Researcher: The target is an AIG2 family protein from Methanohalobium, possibly a single domain of it, and the binder is a nanobody, numbered sequentially along its chain.

Target: MYVFVYGTLKSGCVNSNLLNDADFISSASTIDKYTMLDFGIFPGVVEGNTSKIYGEVYDVDFNTLVSIDEFEGVWFCRDEVRLDNNIIAYMYFLVQIPDAFDNKYEIVESGNWQC

Starting nanobody: EVQLLESGGGLVQAGDSLRLSCAASGRTFSRYSMGWFRQAPGKEREFVAAISSIVDPTYYADSVKGRFTISRDNAKNTVYLQMNSLKPEDTAIYYCAATTLLHRRLLRSPEGYDYWGQGTQVTVSS

Predicted structure:
């Protein structure tokens, strides 16, 4: 199963350990455009037309996918996206802005979040 | 929390245009994604259009795409539905709805919305 990560799960980022048992496939970008928000300590992607999203593709097993779902919690859901390397992968979308971060975010115009 | 009041419904001929308005009361209108739904007699409430609270992307049911336009004015706490080239099958009660959710699948479902207006009747005669 392919998962596309754009935030704190990326290689070298604070939560990359959740992907320790996953196979790194490549860097990639989404075919479609979205809007990436930066909350300071993590990003979130919502629908929009701001940019492609840049990130990393991993091949994960079912246990790793469940761990990522639990980590993402109630604030994110996954949906399939097409990537520029012809892979269809799960990407996590922000379903709601947490109350603690209301009006406390910036748009990432590049679609490429740096940890 | 928000209260919603639709207006602009009425009786028109096929091919006519109407503009629905939904006035919202409350402190935080700009936080809400807004939707329009409709319900014809004997049918379930169906999705018409939605506009996100973030960067304002819009979504439409296939049956209205190209004919209807959703827009919002945060300064007036109002969402609009411009309905062009109206058809008899557009006859329904139109409901405005609000949610803090952002994902397109959730915005297309009545279950994704927390607040609803009372509706406004649109009748299109042939």

Where do they meet?

Modeller: On target strands carrying Val46, Cys77, Asp79 and Phe93, and on loops containing Glu47 and the stretch from Val95 to Asp102. All structures and binding outcomes here are computed predictions, not measurements. Each candidate is compared with the parent, the best design so far.

Researcher: The nanobody's Val55, in CDR2, rests on the target's Thr35. What does Val55 to Met do?

Modeller: Predicted binding is essentially unchanged, so the parent stays. Met only brushes the target's Thr35, Thr50 and Ile107, apparently gaining little from its length.

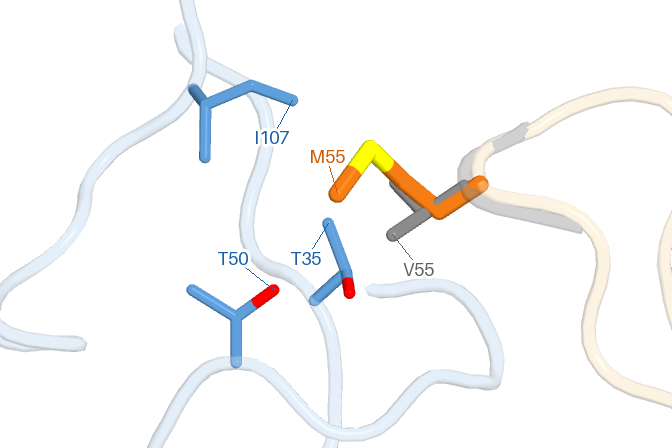
Val55 to Met beside target Thr35, Thr50 and Ile107, with old side chains gray, new ones orange and target residues blue. Dashes in these pictures mark polar contacts in a single prediction; the text follows the consensus of the predictions, so the two can differ.

Researcher: Take Val55 to Gly, Pro57 to Val, and, in CDR3, Thr100 to Lys and Arg105 to Lys. On the target, Val55 touches Thr35, Pro57 lies against Glu47 and Gly48, Thr100 hydrogen-bonds to Gln96, and Arg105 pairs with Asp79.

Modeller: Together they are predicted to stabilize the complex, giving a new parent. Lys100 packs against Gln96 and Lys105 keeps the salt bridge, while CDR2 contacts thin out. Extra positive charge may suit this acidic surface, but no single edit can be credited.

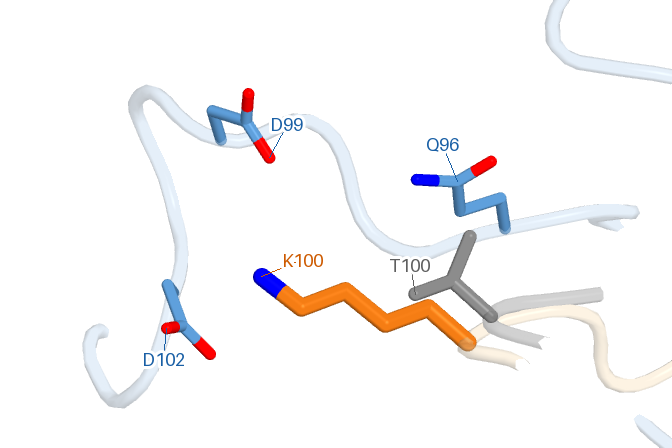
Thr100 to Lys with target Gln96, Asp99 and Asp102.

Researcher: How about Tyr59 to Lys, Leu101 to His, His103 to Ile and Lys105 to His? Tyr59 grazes the target's Glu47, and Leu101 its Val95 and Gln96. His103 sits against its Cys77 and Phe93, and Lys105 pairs with Asp79.

Modeller: Predicted binding is greatly reduced, and no reliable arrangement emerges. Losing a ring and a dependable positive charge together could be responsible.

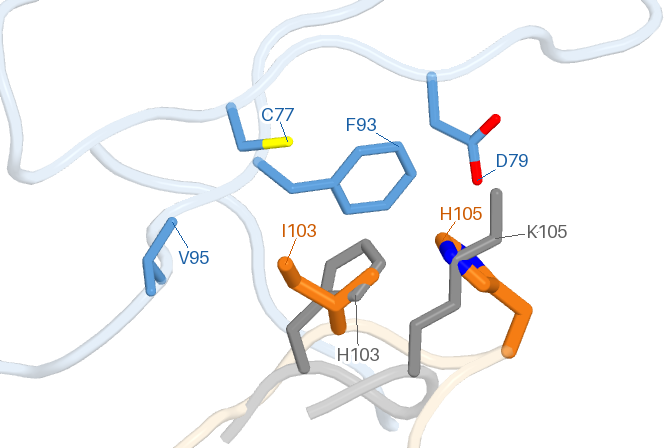
His103 to Ile and Lys105 to His near target Cys77, Asp79, Phe93 and Val95.

Researcher: And Arg31 to Glu in CDR1, with Arg104 to Lys, Lys105 to Phe and Leu106 to Phe? Arg31 bridges to the target's Asp102, Arg104 to its Glu47 and Asp79, and Lys105 to Asp79. Leu106 touches its Val95.

Modeller: Predicted binding stays about level. Glu31 puts like charges together, Lys104 bridges only to Asp79, and the phenylalanines lie against Asp79 and Val95. Added CDR2 packing may offset the lost salt bridges.

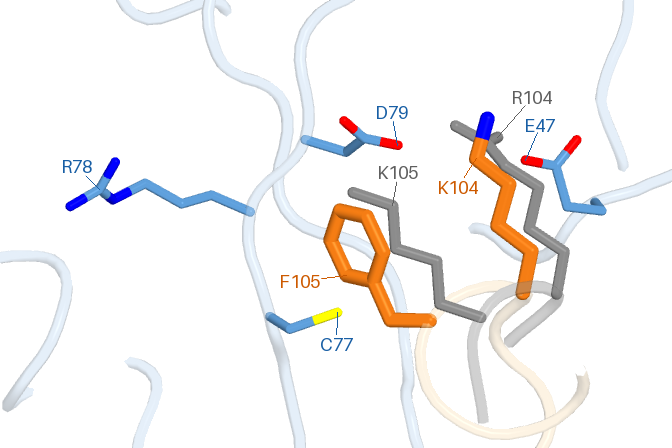
Arg104 to Lys and Lys105 to Phe with target Glu47, Cys77, Arg78 and Asp79.

Researcher: Leu101 is only loosely in contact with the target's Val95 and Gln96. What about Leu101 to Met?

Modeller: It makes little difference to predicted binding. Met settles against Gln96, but the binder's Leu106 loses its packing on Val95, perhaps an even trade.

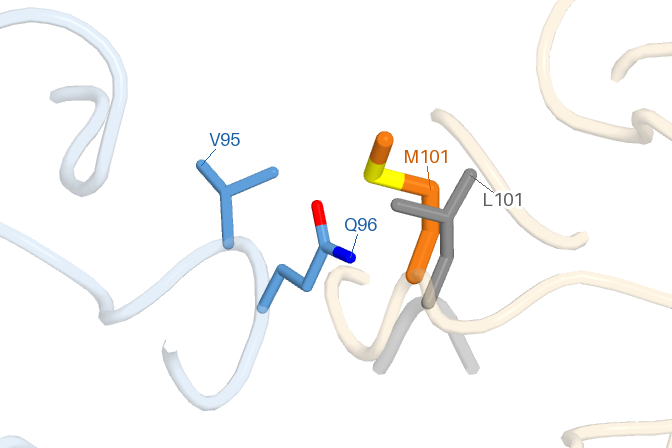
Leu101 to Met beside target Val95 and Gln96.

Researcher: Consider Arg31 to Lys, Leu102 to Ile, Lys105 to Tyr and Leu106 to Arg. The binder's Leu102 nestles among the target's Val46, Val95 and Gln96, with a backbone hydrogen bond to Val95. The others contact target Asp102, Asp79 and Val95, respectively.

Modeller: This set is predicted to destabilize the complex. Lys31 and Ile102 preserve the old contacts, but Tyr105 hardly reaches Asp79 and Arg106 finds no lasting partner, making those two the likelier causes.

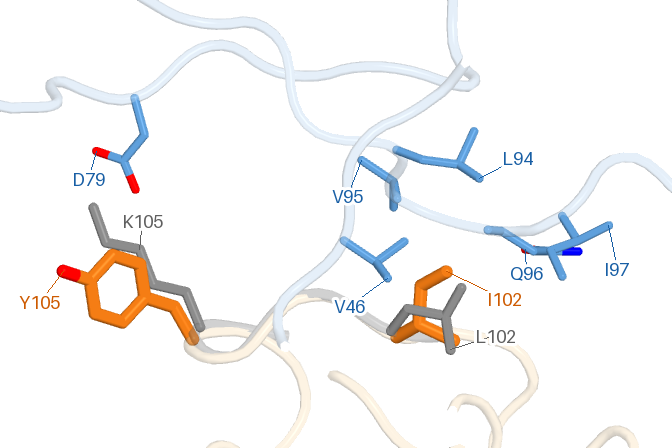
Leu102 to Ile and Lys105 to Tyr with target Val46, Asp79 and Leu94 through Ile97.

Researcher: What does His103 to Tyr do, where the histidine leans on the target's Cys77 and Phe93?

Modeller: Predicted binding is improved, and this becomes the parent. Tyr keeps both contacts and adds a hydrogen bond to the target's Asp79. A larger ring with a polar tip plausibly suits a hydrophobic patch bordered by an acid.

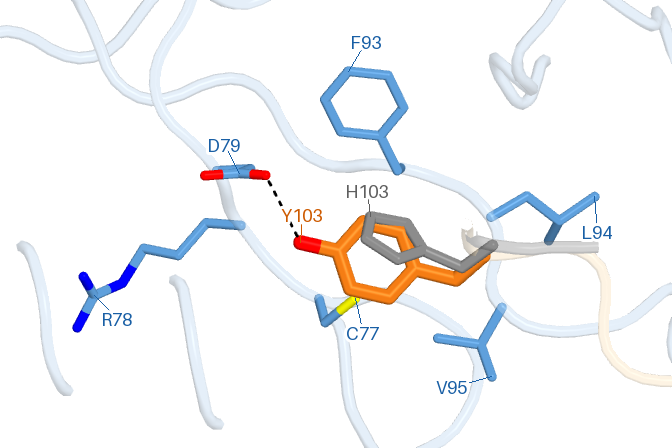
His103 to Tyr among target Cys77, Arg78, Asp79, Phe93, Leu94 and Val95.

Researcher: Then Arg31 to Lys, Ile54 to Val, Val57 to Pro and Lys100 to Arg? In order, the old residues contact the target's Asp102, Ile97, Glu47 and Gln96.

Modeller: Predicted binding is reduced. Lys31 keeps its salt bridge and Arg100 gains bridges to target Asp99 and Asp102, but Val54 swaps Ile97 for Leu37, and Pro57 only skims Glu47 and Gly48. Poorer CDR2 packing may outweigh the new charge pairs.

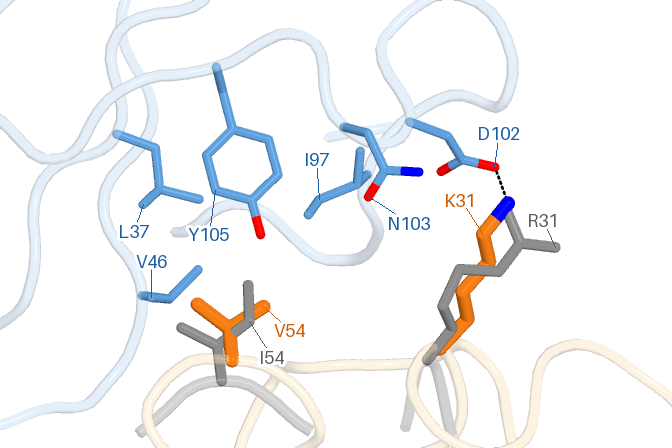
Ile54 to Val and Arg31 to Lys with target Leu37, Val46, Ile97, Asp102, Asn103 and Tyr105.

Researcher: Suppose we combine Leu101 to Phe, Leu102 to Gln, Tyr103 to Ala and Leu106 to Val. Leu102 now packs against the target's Val46, Gln96 and Ile97, Tyr103 covers its Cys77, Asp79 and Phe93, and the other leucines graze its Val95.

Modeller: That is predicted to destabilize the complex severely, leaving no trustworthy binding geometry. A polar Gln and a tiny Ala probably strip away too much central hydrophobic contact, though the edits cannot be separated.

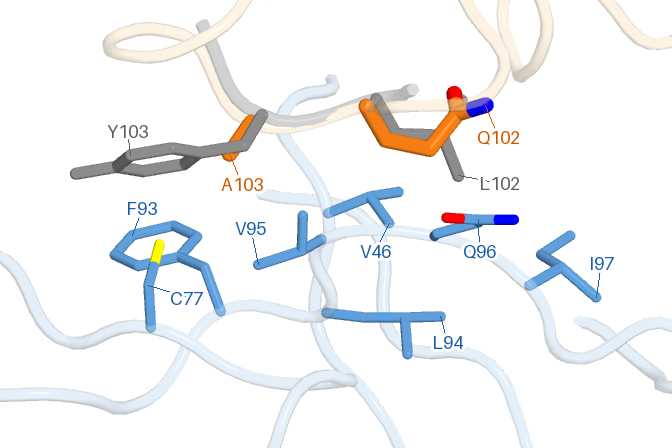
Leu102 to Gln and Tyr103 to Ala near target Val46, Cys77 and Phe93 through Ile97.

Researcher: And Tyr103 to Asn alone, at that ring's contact with target Cys77, Asp79 and Phe93?

Modeller: Predicted binding is roughly unchanged, and Tyr stays. Asn makes only faint contact with the target's Cys77 and Val95. The contacts don't explain this tolerance, which cautions against treating the ring or its hydrogen bond as essential.

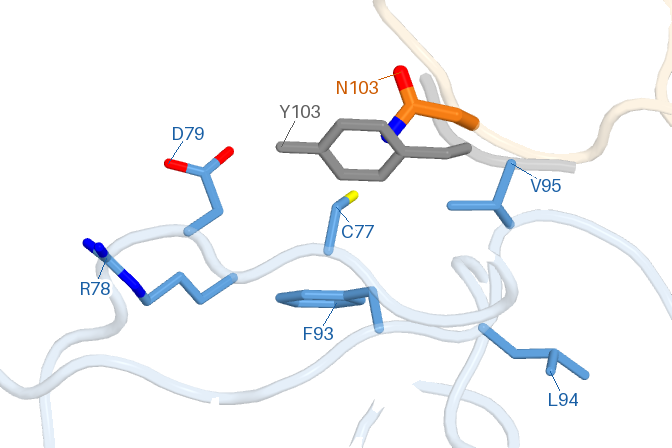
Tyr103 to Asn with target Cys77, Arg78, Asp79, Phe93, Leu94 and Val95.

Researcher: Arg31 forms a salt bridge with the target's Asp102. How does Arg31 to Lys fare by itself?

Modeller: There is no clear shift in predicted binding. Lys makes the same bridge, so this edit probably wasn't behind the earlier losses.

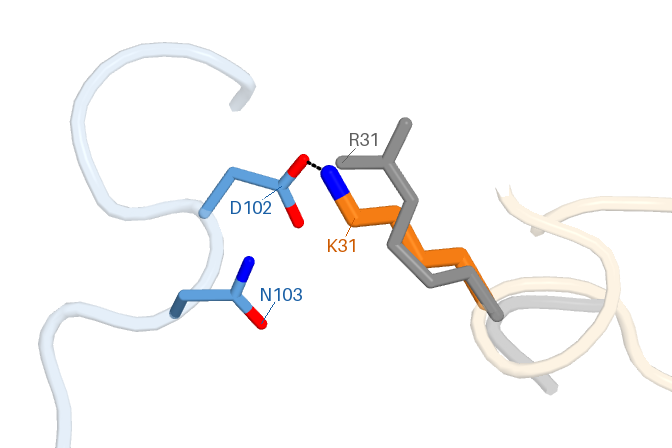
Arg31 to Lys beside target Asp102 and Asn103.

Researcher: What of Leu102 to Pro? The leucine touches the target's Val46, Gln96 and Ile97, and its backbone bonds to Val95.

Modeller: Predicted binding is sharply reduced, with no dependable placement on the target. Proline lacks an amide hydrogen and restricts the backbone, so it likely disrupts both the pairing with Val95 and the packing.

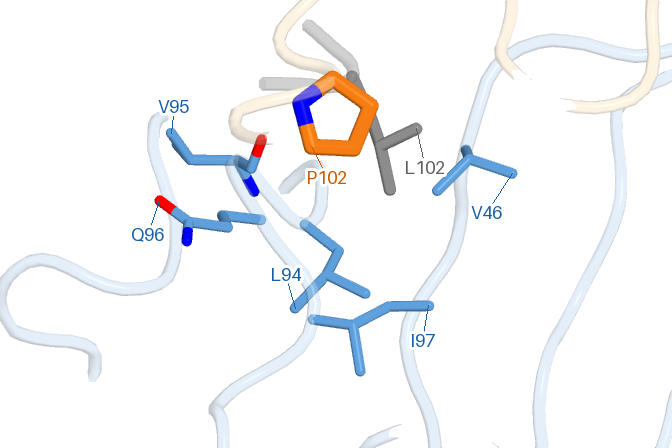
Leu102 to Pro, laid onto the parent's pose, with target Val46 and Leu94 through Ile97.

Researcher: Now Arg31 to Thr, Ser53 to Pro, Val57 to Thr and Lys100 to Asn. Ser53 has no persistent target contact, while the others meet the target's Asp102, Glu47 and Gln96.

Modeller: The combination is predicted to destabilize the complex greatly, and its structure is too uncertain to read. Two positive charges disappear and proline may distort CDR2; either could contribute.

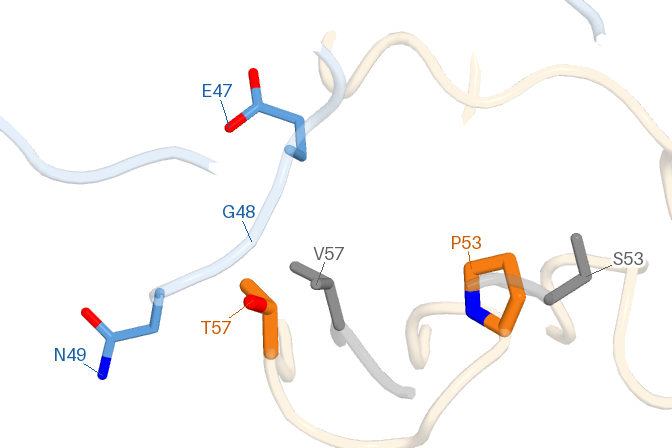
Val57 to Thr and Ser53 to Pro near target Glu47, Gly48 and Asn49.

Researcher: Gly55 makes no regular contact with the target. What happens with Gly55 to Met?

Modeller: It is predicted to stabilize the complex and is carried forward. Met packs against the target's Thr35 and Gly48, probably covering surface that glycine leaves bare. It only matched Val in the starting design, so the gain may reflect refilling this spot, or the changed neighbours.

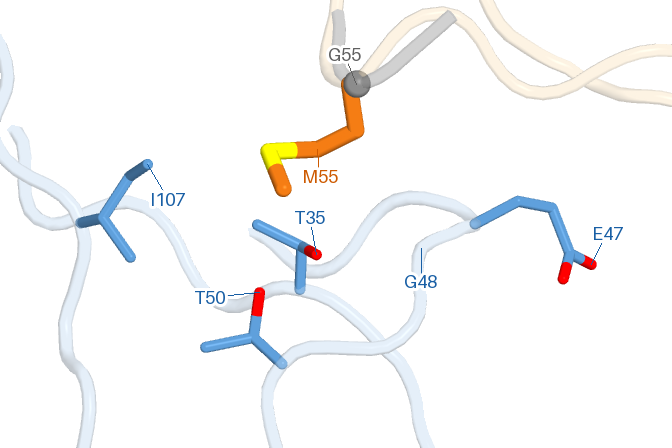
Gly55 to Met with target Thr35, Glu47, Gly48, Thr50 and Ile107.

Researcher: And Met55 to Ala, at that contact with target Thr35 and Gly48?

Modeller: Here predicted binding is reduced. Ala scarcely reaches either residue, suggesting that the position needs some bulk.

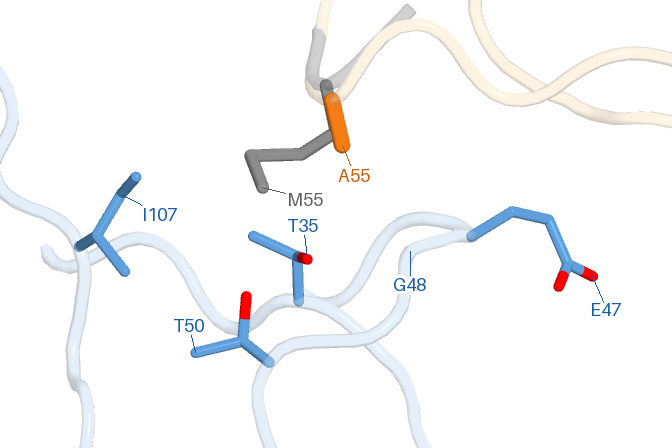
Met55 to Ala with target Thr35, Glu47, Gly48, Thr50 and Ile107.

Researcher: The binder's Lys105 pairs with the target's Asp79. What about Lys105 to Asn?

Modeller: The edit is predicted to destabilize the complex. Short, neutral Asn loses the bridge and only grazes Asp79. Since Phe was tolerated alongside other edits, reach may matter as well as charge.

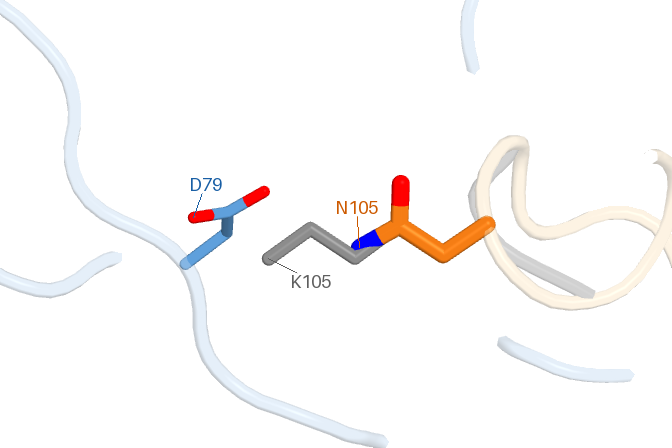
Lys105 to Asn beside target Asp79.

Researcher: How does Arg31 to His affect things, given the arginine's bridge to target Asp102?

Modeller: Predicted binding holds about steady, and Arg stays. His hydrogen-bonds to the target's Asn103 instead, so that bridge seems replaceable.

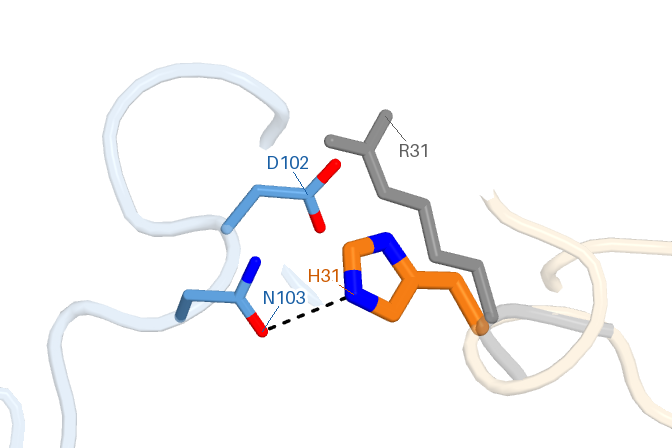
Arg31 to His with target Asp102 and Asn103.

Researcher: Which design is best overall?

Modeller: The one carrying Val55 to Met, Pro57 to Val, Thr100 to Lys, His103 to Tyr and Arg105 to Lys. Its predicted binding is greatly improved over the start, and its interface is confidently modelled.

Final nanobody: EVQLLESGGGLVQAGDSLRLSCAASGRTFSRYSMGWFRQAPGKEREFVAAISSIMDVTYYADSVKGRFTISRDNAKNTVYLQMNSLKPEDTAIYYCAATKLLYRKLLRSPEGYDYWGQGTQVTVSS

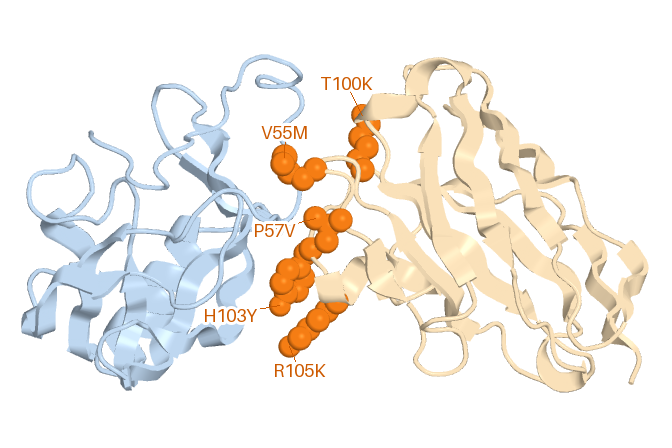
The whole final complex, target pale blue and binder pale orange, with side chains that differ from the start as orange spheres.

Researcher: So what does this target want from a binder?

Modeller: The predictions favor a hydrophobic CDR3 centre with positive charges around it. The binder's Leu102 packs against target Val46 and Ile97 while bonding to the Val95 backbone. Tyr beats His at binder position 103, over target Cys77 and Phe93, although Asn is tolerated. The binder's Lys100, Arg104 and Lys105 meet the target's acidic Asp99, Glu47 and Asp79, with the clearest evidence at 105. In CDR2, the predictions favor a sizeable nonpolar residue such as Met at 55, and Ile54 and Val57 add packing. Binder position 31 is permissive. Avoid proline at binder position 102, Gly or Ala at 55, and Asn at 105, and be wary of removing several central contacts at once.